Designing an antibody Fv against a Dielma fastidiosa DUF1653 protein

The target is a DUF1653 domain-containing protein from Dielma fastidiosa, and the sequence used here may be a single domain of it.

Target sequence: MKMMKIKQGDYVNGSKVEDIKEIDSEPHYLVAYFDWGAKKPQSRWLPEHLVTSYVSAEDFEKVKMVVKE

Starting Fv: VH: QVQLVQSGAEVRKPGASVKVSCKASGDTFSDDVISWVRQAPGQGLEWMGSIIIFLGTTAYAQKFQGRVTITADESTSTAYMELSSLRSEDTAIYYCARSPPTIPRFDSWGKGTLVTVSS VL: DIQMTQSPSTLSASIGDRVTITCRASEGVKKMLAWYQQKPGKAPKLLIYKASTLQSGAPSRFSGSGSGTDFTLTISSLQPDDFATYYCQQLYRPPFTFGGGTKLEIK

Computed backbone of the complex, before any changes:
């Protein structure tokens, strides 16, 4: 997973990457998610070492087209 | 410092499942990464998996993939680890540990839960 | 998976000695390495994180160094409370693997 450069618009841990910054030489990804406890959307920074899954924006569009039916 | 309180010792037969709980003190549970680490008698520490609480996403060691399930309940500040298809080799102390997401370190540990698997 | 190799597996030393324990990662982990102390019957206790940052409450005689693949834990003057088993752990990427441990015994 870490062999590919993650970019804005890609998906990490099932959430779209809205922004990227680096802290302490580690990429951090701003991910949007739904906070079920507060019942509202939220965004938080996810450090790269906690990325457990990755789908490029390009690959996500391919999957979305197939699942449409 | 966050305190982690684990459920009590368990005895199981081979083929059964066990579910261990880990209750965190404090109001920052959603910020945490909770990890499960086991230690067989006389052996070293073995990372089993982690849950990123606010996303509910998990990572598992390949050795346990398909047998371990880590979950969390934010309303009770409790994480769970369930290990299925138990074997005698699963006899170990199971620890939960907490890490903040921004500076990774297991800075708080539960006292451990002994799980004994015997026929 | 990143393998963590600790050496030595057992170390005998006397009170007052300077002790060094090493940990080698099979791939570069930058500075994302922690050191833990564990005594029999107890949970591990964090000593060092980010390779060289001393955890709050840990004695100042403990220090860590290294980056990439090669890391050391140093105890500058060994005390009776320091006889324990020590583990390194990489936190660079899952699985967050531990070293095999170094048991530090009284000589």
């Amino acid at each position: 997973m870490k062999m590919m450069k993650i970019k804005q618009g890609d998906y990490v841990n099932g959430s779209k990457v809205e922004d990227i910054k680096e802290i302490d030489s580690e990429p951090h990804y701003l991910v949007a998610y739904f906070d079920w406890g507060a019942k509202k959307p939220q965004s938080r920074w996810l450090p790269e070492h906690l990325v457990t899954s990755y789908v490029s924006a390009e690959d996500f569009e391919k999957v979305k087209m197939v699942v449409k039916e | 410092q966050v305190q982690l309180v684990q459920s009590g010792a368990e005895v199981r037969k081979p083929g059964a499942s066990v579910k261990v709980s880990c209750k965190a003190s404090g109001d920052t549970f959603s910020d945490d990464v909770i990890s499960w680490v086991r230690q067989a008698p006389g052996q070293g520490l073995e990372w089993m998996g982690s849950i990123i609480i606010f996303l509910g996403t998990t990572a598992y060691a390949q050795k346990f993939q398909g047998r371990v399930t880590i979950t969390a309940d934010e309303s009770t500040s409790t994480a769970y680890m369930e290990l299925s298809s138990l074997r005698s080799e699963d006899t170990a102390i199971y620890y939960c540990a907490r890490s903040p997401p921004t500076i990774p370190r297991f800075d708080s540990w539960g006292k451990g839960t002994l799980v004994t698997v015997s026929s | 998976d990143i393998q963590m190799t600790q050496s030595p597996s057992t170390l005998s030393a006397s009170i007052g000695d300077r002790v060094t324990i090493t940990c080698r990662a099979s791939e570069g982990v930058k500075k994302m390495l922690a050191w833990y102390q564990q005594k029999p019957g107890k949970a591990p206790k964090l000593l060092i994180y980010k390779a060289s940052t001393l955890q709050s409450g840990a004695p100042s005689r403990f220090s860590g160094s290294g980056s990439g693949t090669d890391f050391t834990l140093t105890i500058s003057s060994l005390q009776p409370d320091d006889f324990a088993t020590y583990y390194c752990q990489q936190l660079y990427r899952p699985p967050f693997t531990f070293g095999g441990g170094t048991k530090l015994e009284i000589k």

The site on the target includes a helical turn from Glu48 to Leu50, the strand residues Glu26, Val31, Tyr33 and Arg44 to Pro47, and loops bearing Asn13, Asp24, Ser25 and Thr52. Numbering is sequential along each chain and follows no antibody convention. Binder residues are labelled VH or VL; all others belong to the target.

Nothing here is measured: the structures and the effects on binding are all computational predictions. Each variant adds one mutation to the parent sequence, the best design so far, and is ranked against it.

Variant 1. VL Lys30 to Arg changes a CDR-L1 residue that hydrogen-bonds to the backbone of Ser25. The variant ranks about level with the parent sequence, which is retained. Arginine only grazes Ser25, so that hydrogen bond appears dispensable, at least when a long, positive side chain remains.

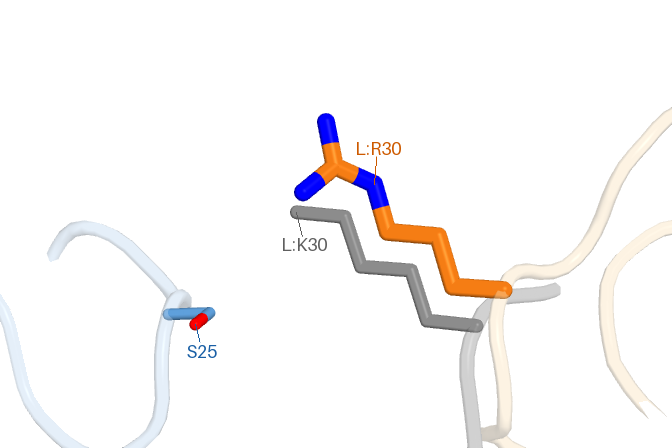
VL Lys30 to Arg beside Ser25, with the old side chain in gray, the new one in orange and target residues in blue. Each close-up shows one of several predicted models, with close polar atoms joined by dashes; the description keeps to bonds found in a majority of the models.

Variant 2. In CDR-H2, VH Thr57 lies against Asn13 and forms a hydrogen bond with it. Mutating VH Thr57 to Ala ranks lower. Alanine still touches Asn13 but has no hydroxyl group, and losing the hydrogen bond is the likely cost.

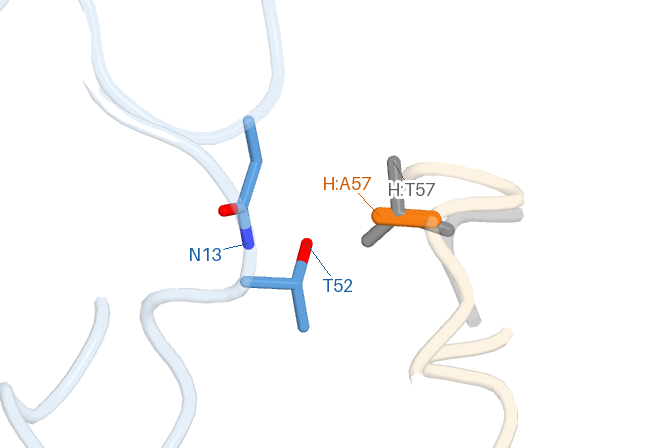
VH Thr57 to Ala, with Asn13 and Thr52.

Variant 3. VH Leu55 to Phe alters a CDR-H2 side chain nestled against Asn13, Val31, Tyr33 and Leu46. A lower rank results. The ring meets Asn13, Ser15 and Val31 but gives up Tyr33 and Leu46, while VH Ser30 loses its backbone hydrogen bond to Arg44. Although both residues are hydrophobic, a broad, flat ring probably fits this patch less well than branched leucine.

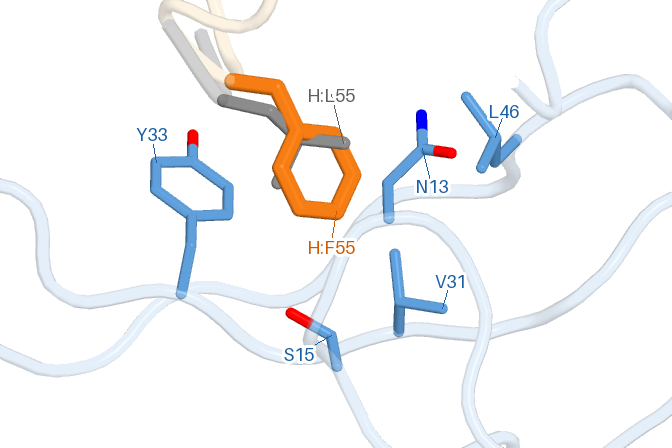
VH Leu55 to Phe among Asn13, Ser15, Val31, Tyr33 and Leu46.

Variant 4. VL Tyr92, in CDR-L3, makes only glancing contact with Lys2 and His49. With VL Tyr92 to Arg, the design ranks higher and becomes the parent sequence. Arginine forms a salt bridge with Glu48. The gain plausibly comes from exchanging a little-used aromatic ring for a side chain with the reach and charge to pair with that carboxylate.

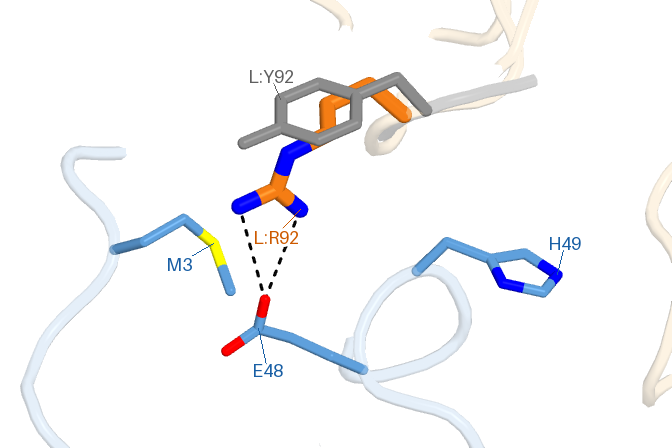
VL Tyr92 to Arg near Met3, Glu48 and His49.

Variant 5. VL Lys30 to Arg is now made alongside VL Arg92, with the lysine still bonded to the Ser25 backbone. The ranking is essentially unchanged, and lysine stays. This time the new arginine forms a salt bridge with Glu48, while VH Pro101 loses a backbone hydrogen bond that it makes to His49 in the parent sequence. These changes may offset each other, or Glu48 may gain little from another positive partner.

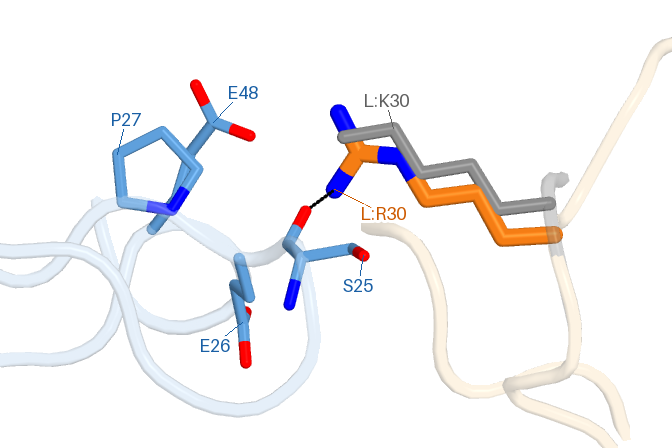
VL Lys30 to Arg, with Ser25, Glu26, Pro27 and Glu48.

Variant 6. VH Thr57 to Pro replaces the residue that rests on Asn13 and hydrogen-bonds to it. This variant ranks below the parent sequence. Proline holds no stable contact with the target, and the VH Ser30 backbone bond to Arg44 disappears. New packing of VH Pro101 on Pro47 and VL Phe96 on Leu50 does not compensate. Proline cannot donate a hydrogen bond and may also distort the loop.

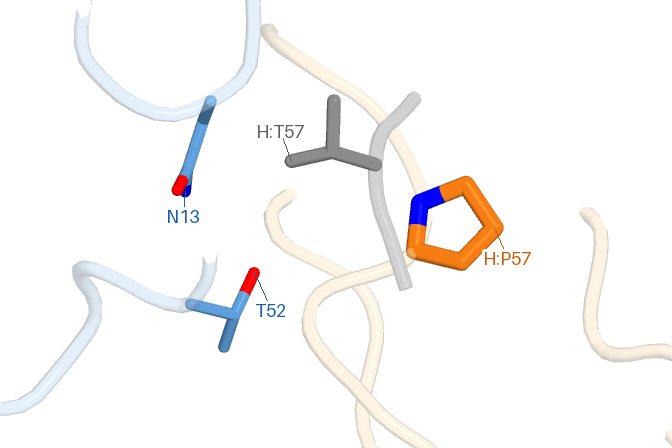
VH Thr57 to Pro, shown with Asn13 and Thr52.

Variant 7. VH Thr57 to Asp puts a carboxylate in place of the hydroxyl-bearing partner of Asn13. It ranks lower. Yet aspartate keeps both the packing and the hydrogen bond with Asn13 and also bonds to Thr52. Elsewhere, VH Ile52 gains contact with Leu46, VH Pro101 with Pro47, and VH Thr102 with Ile23. These contacts do not explain the result; one possibility is the cost of partly burying a charge among neutral partners.

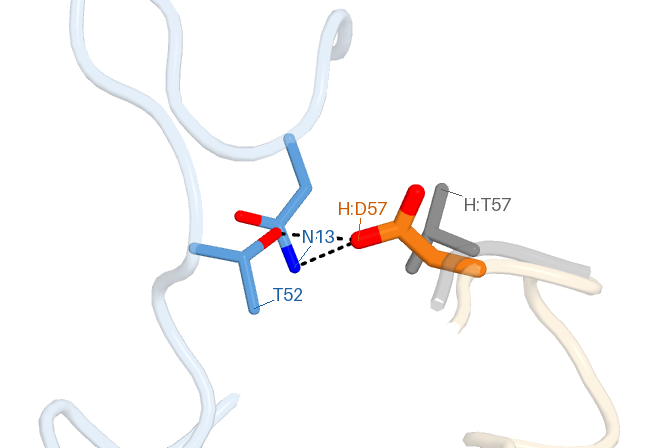
VH Thr57 to Asp beside Asn13 and Thr52.

Variant 8. VL Pro94 to Leu enlarges a CDR-L3 residue that just brushes His49 and Val51. The rank hardly moves, so the mutation is not kept. Leucine does reach Leu50, but VH Val33 and VH Ile52 already cover that side chain, and further hydrophobic contact may add little.

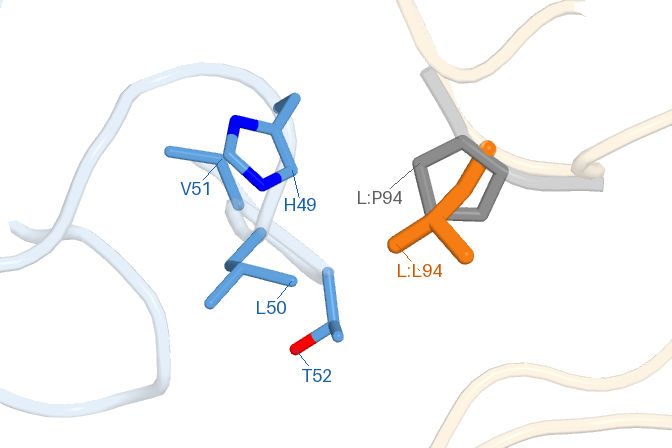
VL Pro94 to Leu next to His49, Leu50, Val51 and Thr52.

Variant 9. VL Phe96 of CDR-L3 touches His49 and Leu50 only lightly in the parent sequence. Changing VL Phe96 to Met lowers the rank. Methionine keeps just a faint contact with His49. So small a difference explains little, although this position typically lies where VH meets VL, and a rigid ring may support the neighbouring loops better than a flexible chain.

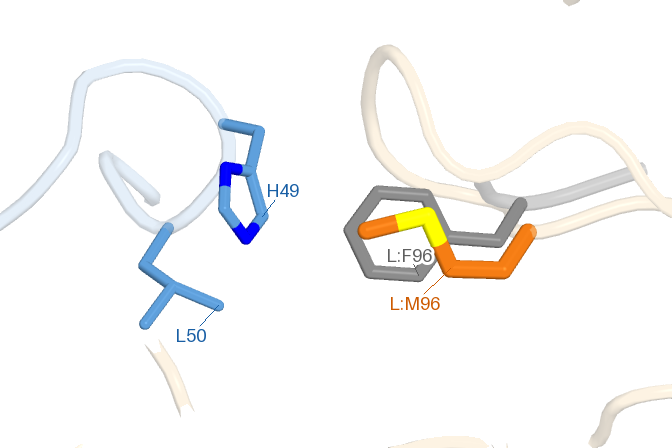
VL Phe96 to Met, with His49 and Leu50.

Variant 10. VH Ser30 to Gln lengthens a CDR-H1 residue that makes a backbone hydrogen bond with Arg44. The variant and the parent sequence rank much alike, and serine remains. Glutamine skims Asp35 and Arg44 without retaining the bond, which suggests that this link is not essential. The adjacent VH Asp31 offers Arg44 a salt bridge in any case.

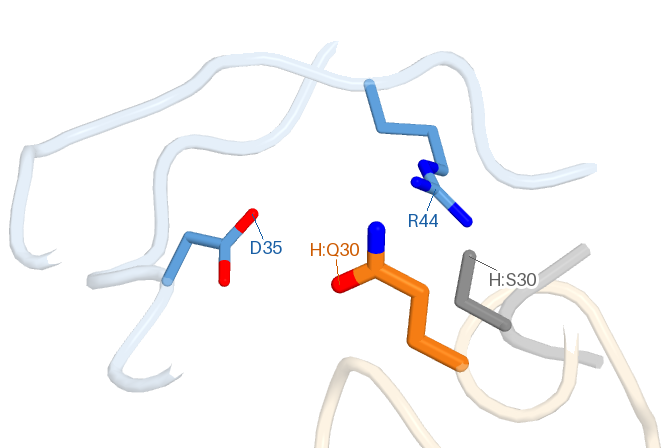
VH Ser30 to Gln near Asp35 and Arg44.

Variant 11. VH Val33, in CDR-H1, sits against Leu50, and VH Val33 to Ile extends it by one carbon. The design ranks lower. Isoleucine contacts the same Leu50, so the pairing alone gives no explanation. Valine may already fill the available space.

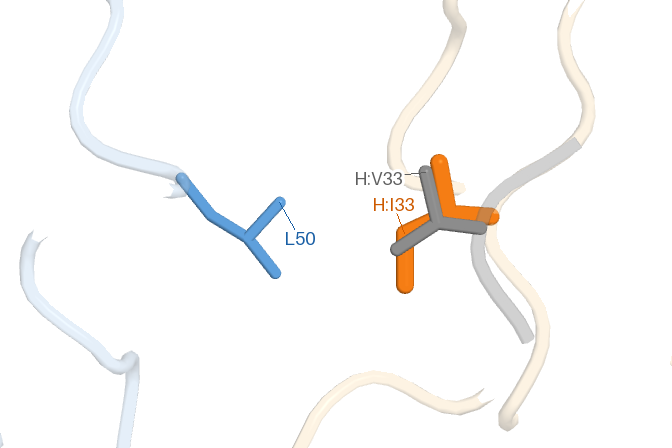
VH Val33 to Ile against Leu50.

Variant 12. VH Pro101 to Asn changes the CDR-H3 residue whose backbone hydrogen-bonds to His49. The variant ranks higher, and the mutation joins VL Arg92 in the parent sequence. Asparagine lacks that bond and lies only loosely against Arg44, Pro47, His49 and Leu50, so its contacts do not account for the improvement. Removing the proline ring may let the loop settle more favorably.

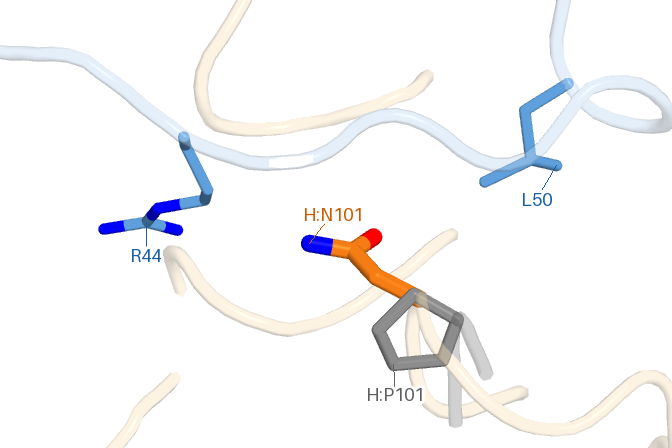
VH Pro101 to Asn, with Arg44 and Leu50.

Variant 13. VH Thr57 to Ile keeps the branched shape of the residue bonded to and packed against Asn13, but makes it larger and nonpolar. The rank falls far lower. Isoleucine leaves Asn13 for Thr52, VH Leu55 also loses Asn13, and VH Phe54 parts from Val31 and Leu46. A new salt bridge from VL Lys30 to Glu48 does not rescue the design. Extra bulk without a hydroxyl group seems to unseat the neighbouring residues of CDR-H2.

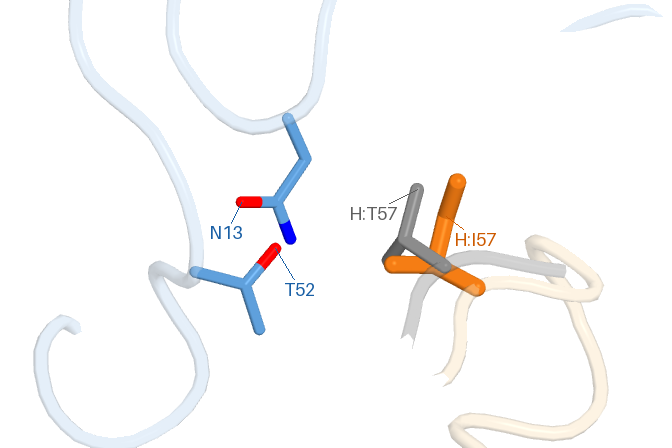
VH Thr57 to Ile, drawn with Asn13 and Thr52.

Variant 14. VL Pro94 to Ala trims the residue lying at the fringe of His49 and Val51. There is no appreciable change in rank, and proline is retained. Alanine makes only marginal contact with His49. Since leucine is also neutral here, the position appears tolerant of size and contributes little to predicted binding.

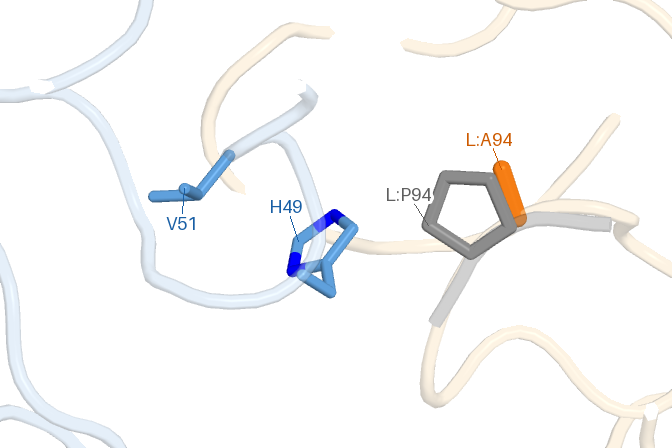
VL Pro94 to Ala near His49 and Val51.

Variant 15. VH Asn101 to Val replaces the amide that loosely borders Arg44, Pro47, His49 and Leu50. This variant ranks higher and takes over as the parent sequence. Valine packs against Pro47 and Leu50, nonpolar surfaces that probably suit a compact hydrocarbon better than an amide. Like asparagine, it also leaves the backbone free of the proline ring.

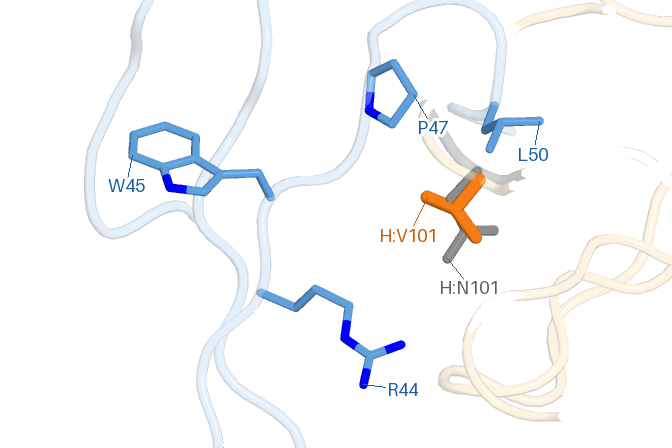
VH Asn101 to Val among Arg44, Trp45, Pro47 and Leu50.

Variant 16. VH Leu55 now rests on Asn13, Tyr33 and Leu46. Shortening it by the mutation VH Leu55 to Val gives a lower rank. Valine scarcely reaches Asn13 and Val31 and loses Tyr33 and Leu46. Hydrophobic character alone is apparently insufficient without the length of leucine.

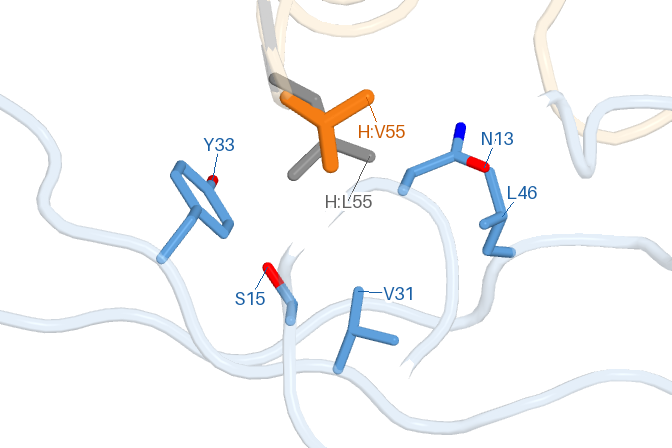
VH Leu55 to Val, with Asn13, Ser15, Val31, Tyr33 and Leu46.

Variant 17. VH Leu55 to Ser substitutes a small polar residue for the leucine that contacts Asn13, Tyr33 and Leu46. The variant ranks lower. Serine makes no lasting contact with the target, VH Phe54 loses Val31, and VH Thr57 gains packing on Thr52 but loses its hydrogen bond to Asn13. Leucine therefore seems both to fill the patch and to position its neighbours.

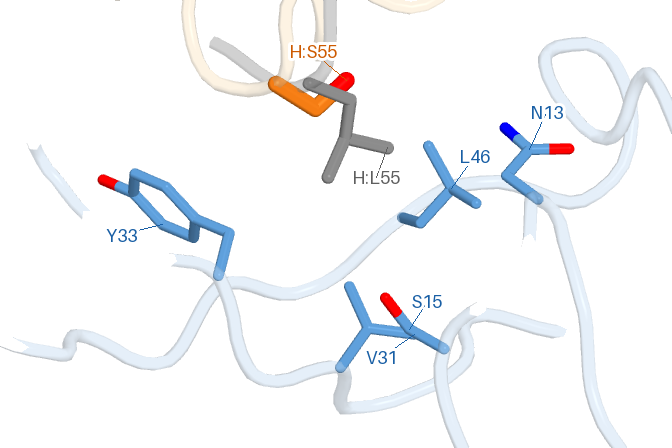
VH Leu55 to Ser, with Asn13, Ser15, Val31, Tyr33 and Leu46.

The best design is variant 15, which differs from the start by VL Tyr92 to Arg and VH Pro101 to Val, the latter reached by way of asparagine. It ranks far higher than the starting Fv, and its interface is predicted with confidence.

Final Fv: VH: QVQLVQSGAEVRKPGASVKVSCKASGDTFSDDVISWVRQAPGQGLEWMGSIIIFLGTTAYAQKFQGRVTITADESTSTAYMELSSLRSEDTAIYYCARSPVTIPRFDSWGKGTLVTVSS VL: DIQMTQSPSTLSASIGDRVTITCRASEGVKKMLAWYQQKPGKAPKLLIYKASTLQSGAPSRFSGSGSGTDFTLTISSLQPDDFATYYCQQLRRPPFTFGGGTKLEIK

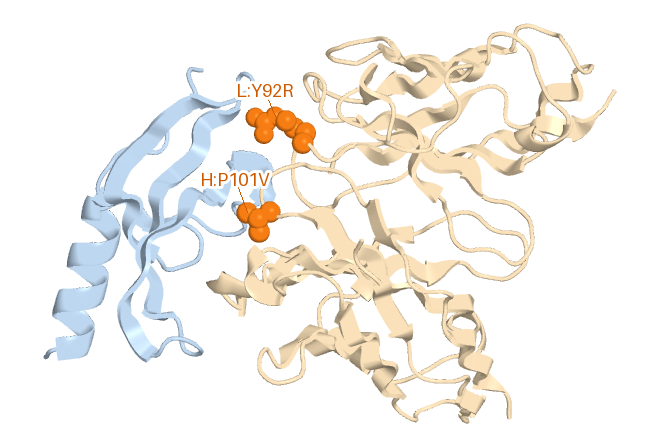
The whole final complex, with the target in pale blue, the binder in pale orange and the side chains that differ from the start as orange spheres.

For this target, the predictions favor a closely fitted hydrophobic core. VH Phe54 covers Val31, Tyr33, Arg44 and Leu46, and beside it VH position 55 needs the length and shape of leucine. VH position 57 does best with threonine, small and neutral, hydrogen-bonded to Asn13. Around Leu50 sit the aliphatic VH Val33, VH Ile52 and VH Val101, the last also covering Pro47. His49 is met by VH Pro104, VL Met32 and VL Phe96, whose ring is preferred to methionine.

Around this core, the predictions favor complementary charge, most clearly VL Arg92 opposite Glu48. The salt bridges from VH Asp31 to Arg44 and VL Lys50 to Asp24 follow the same pattern, although neither is tested by mutation. VH position 30 and VL positions 30 and 94 tolerate the replacements tried but gain nothing from them. The choices to avoid are extra bulk at VH position 33, a ring or shorter side chain at VH position 55, proline at VH position 101, and nonpolar or acidic replacements at VH position 57, above all isoleucine.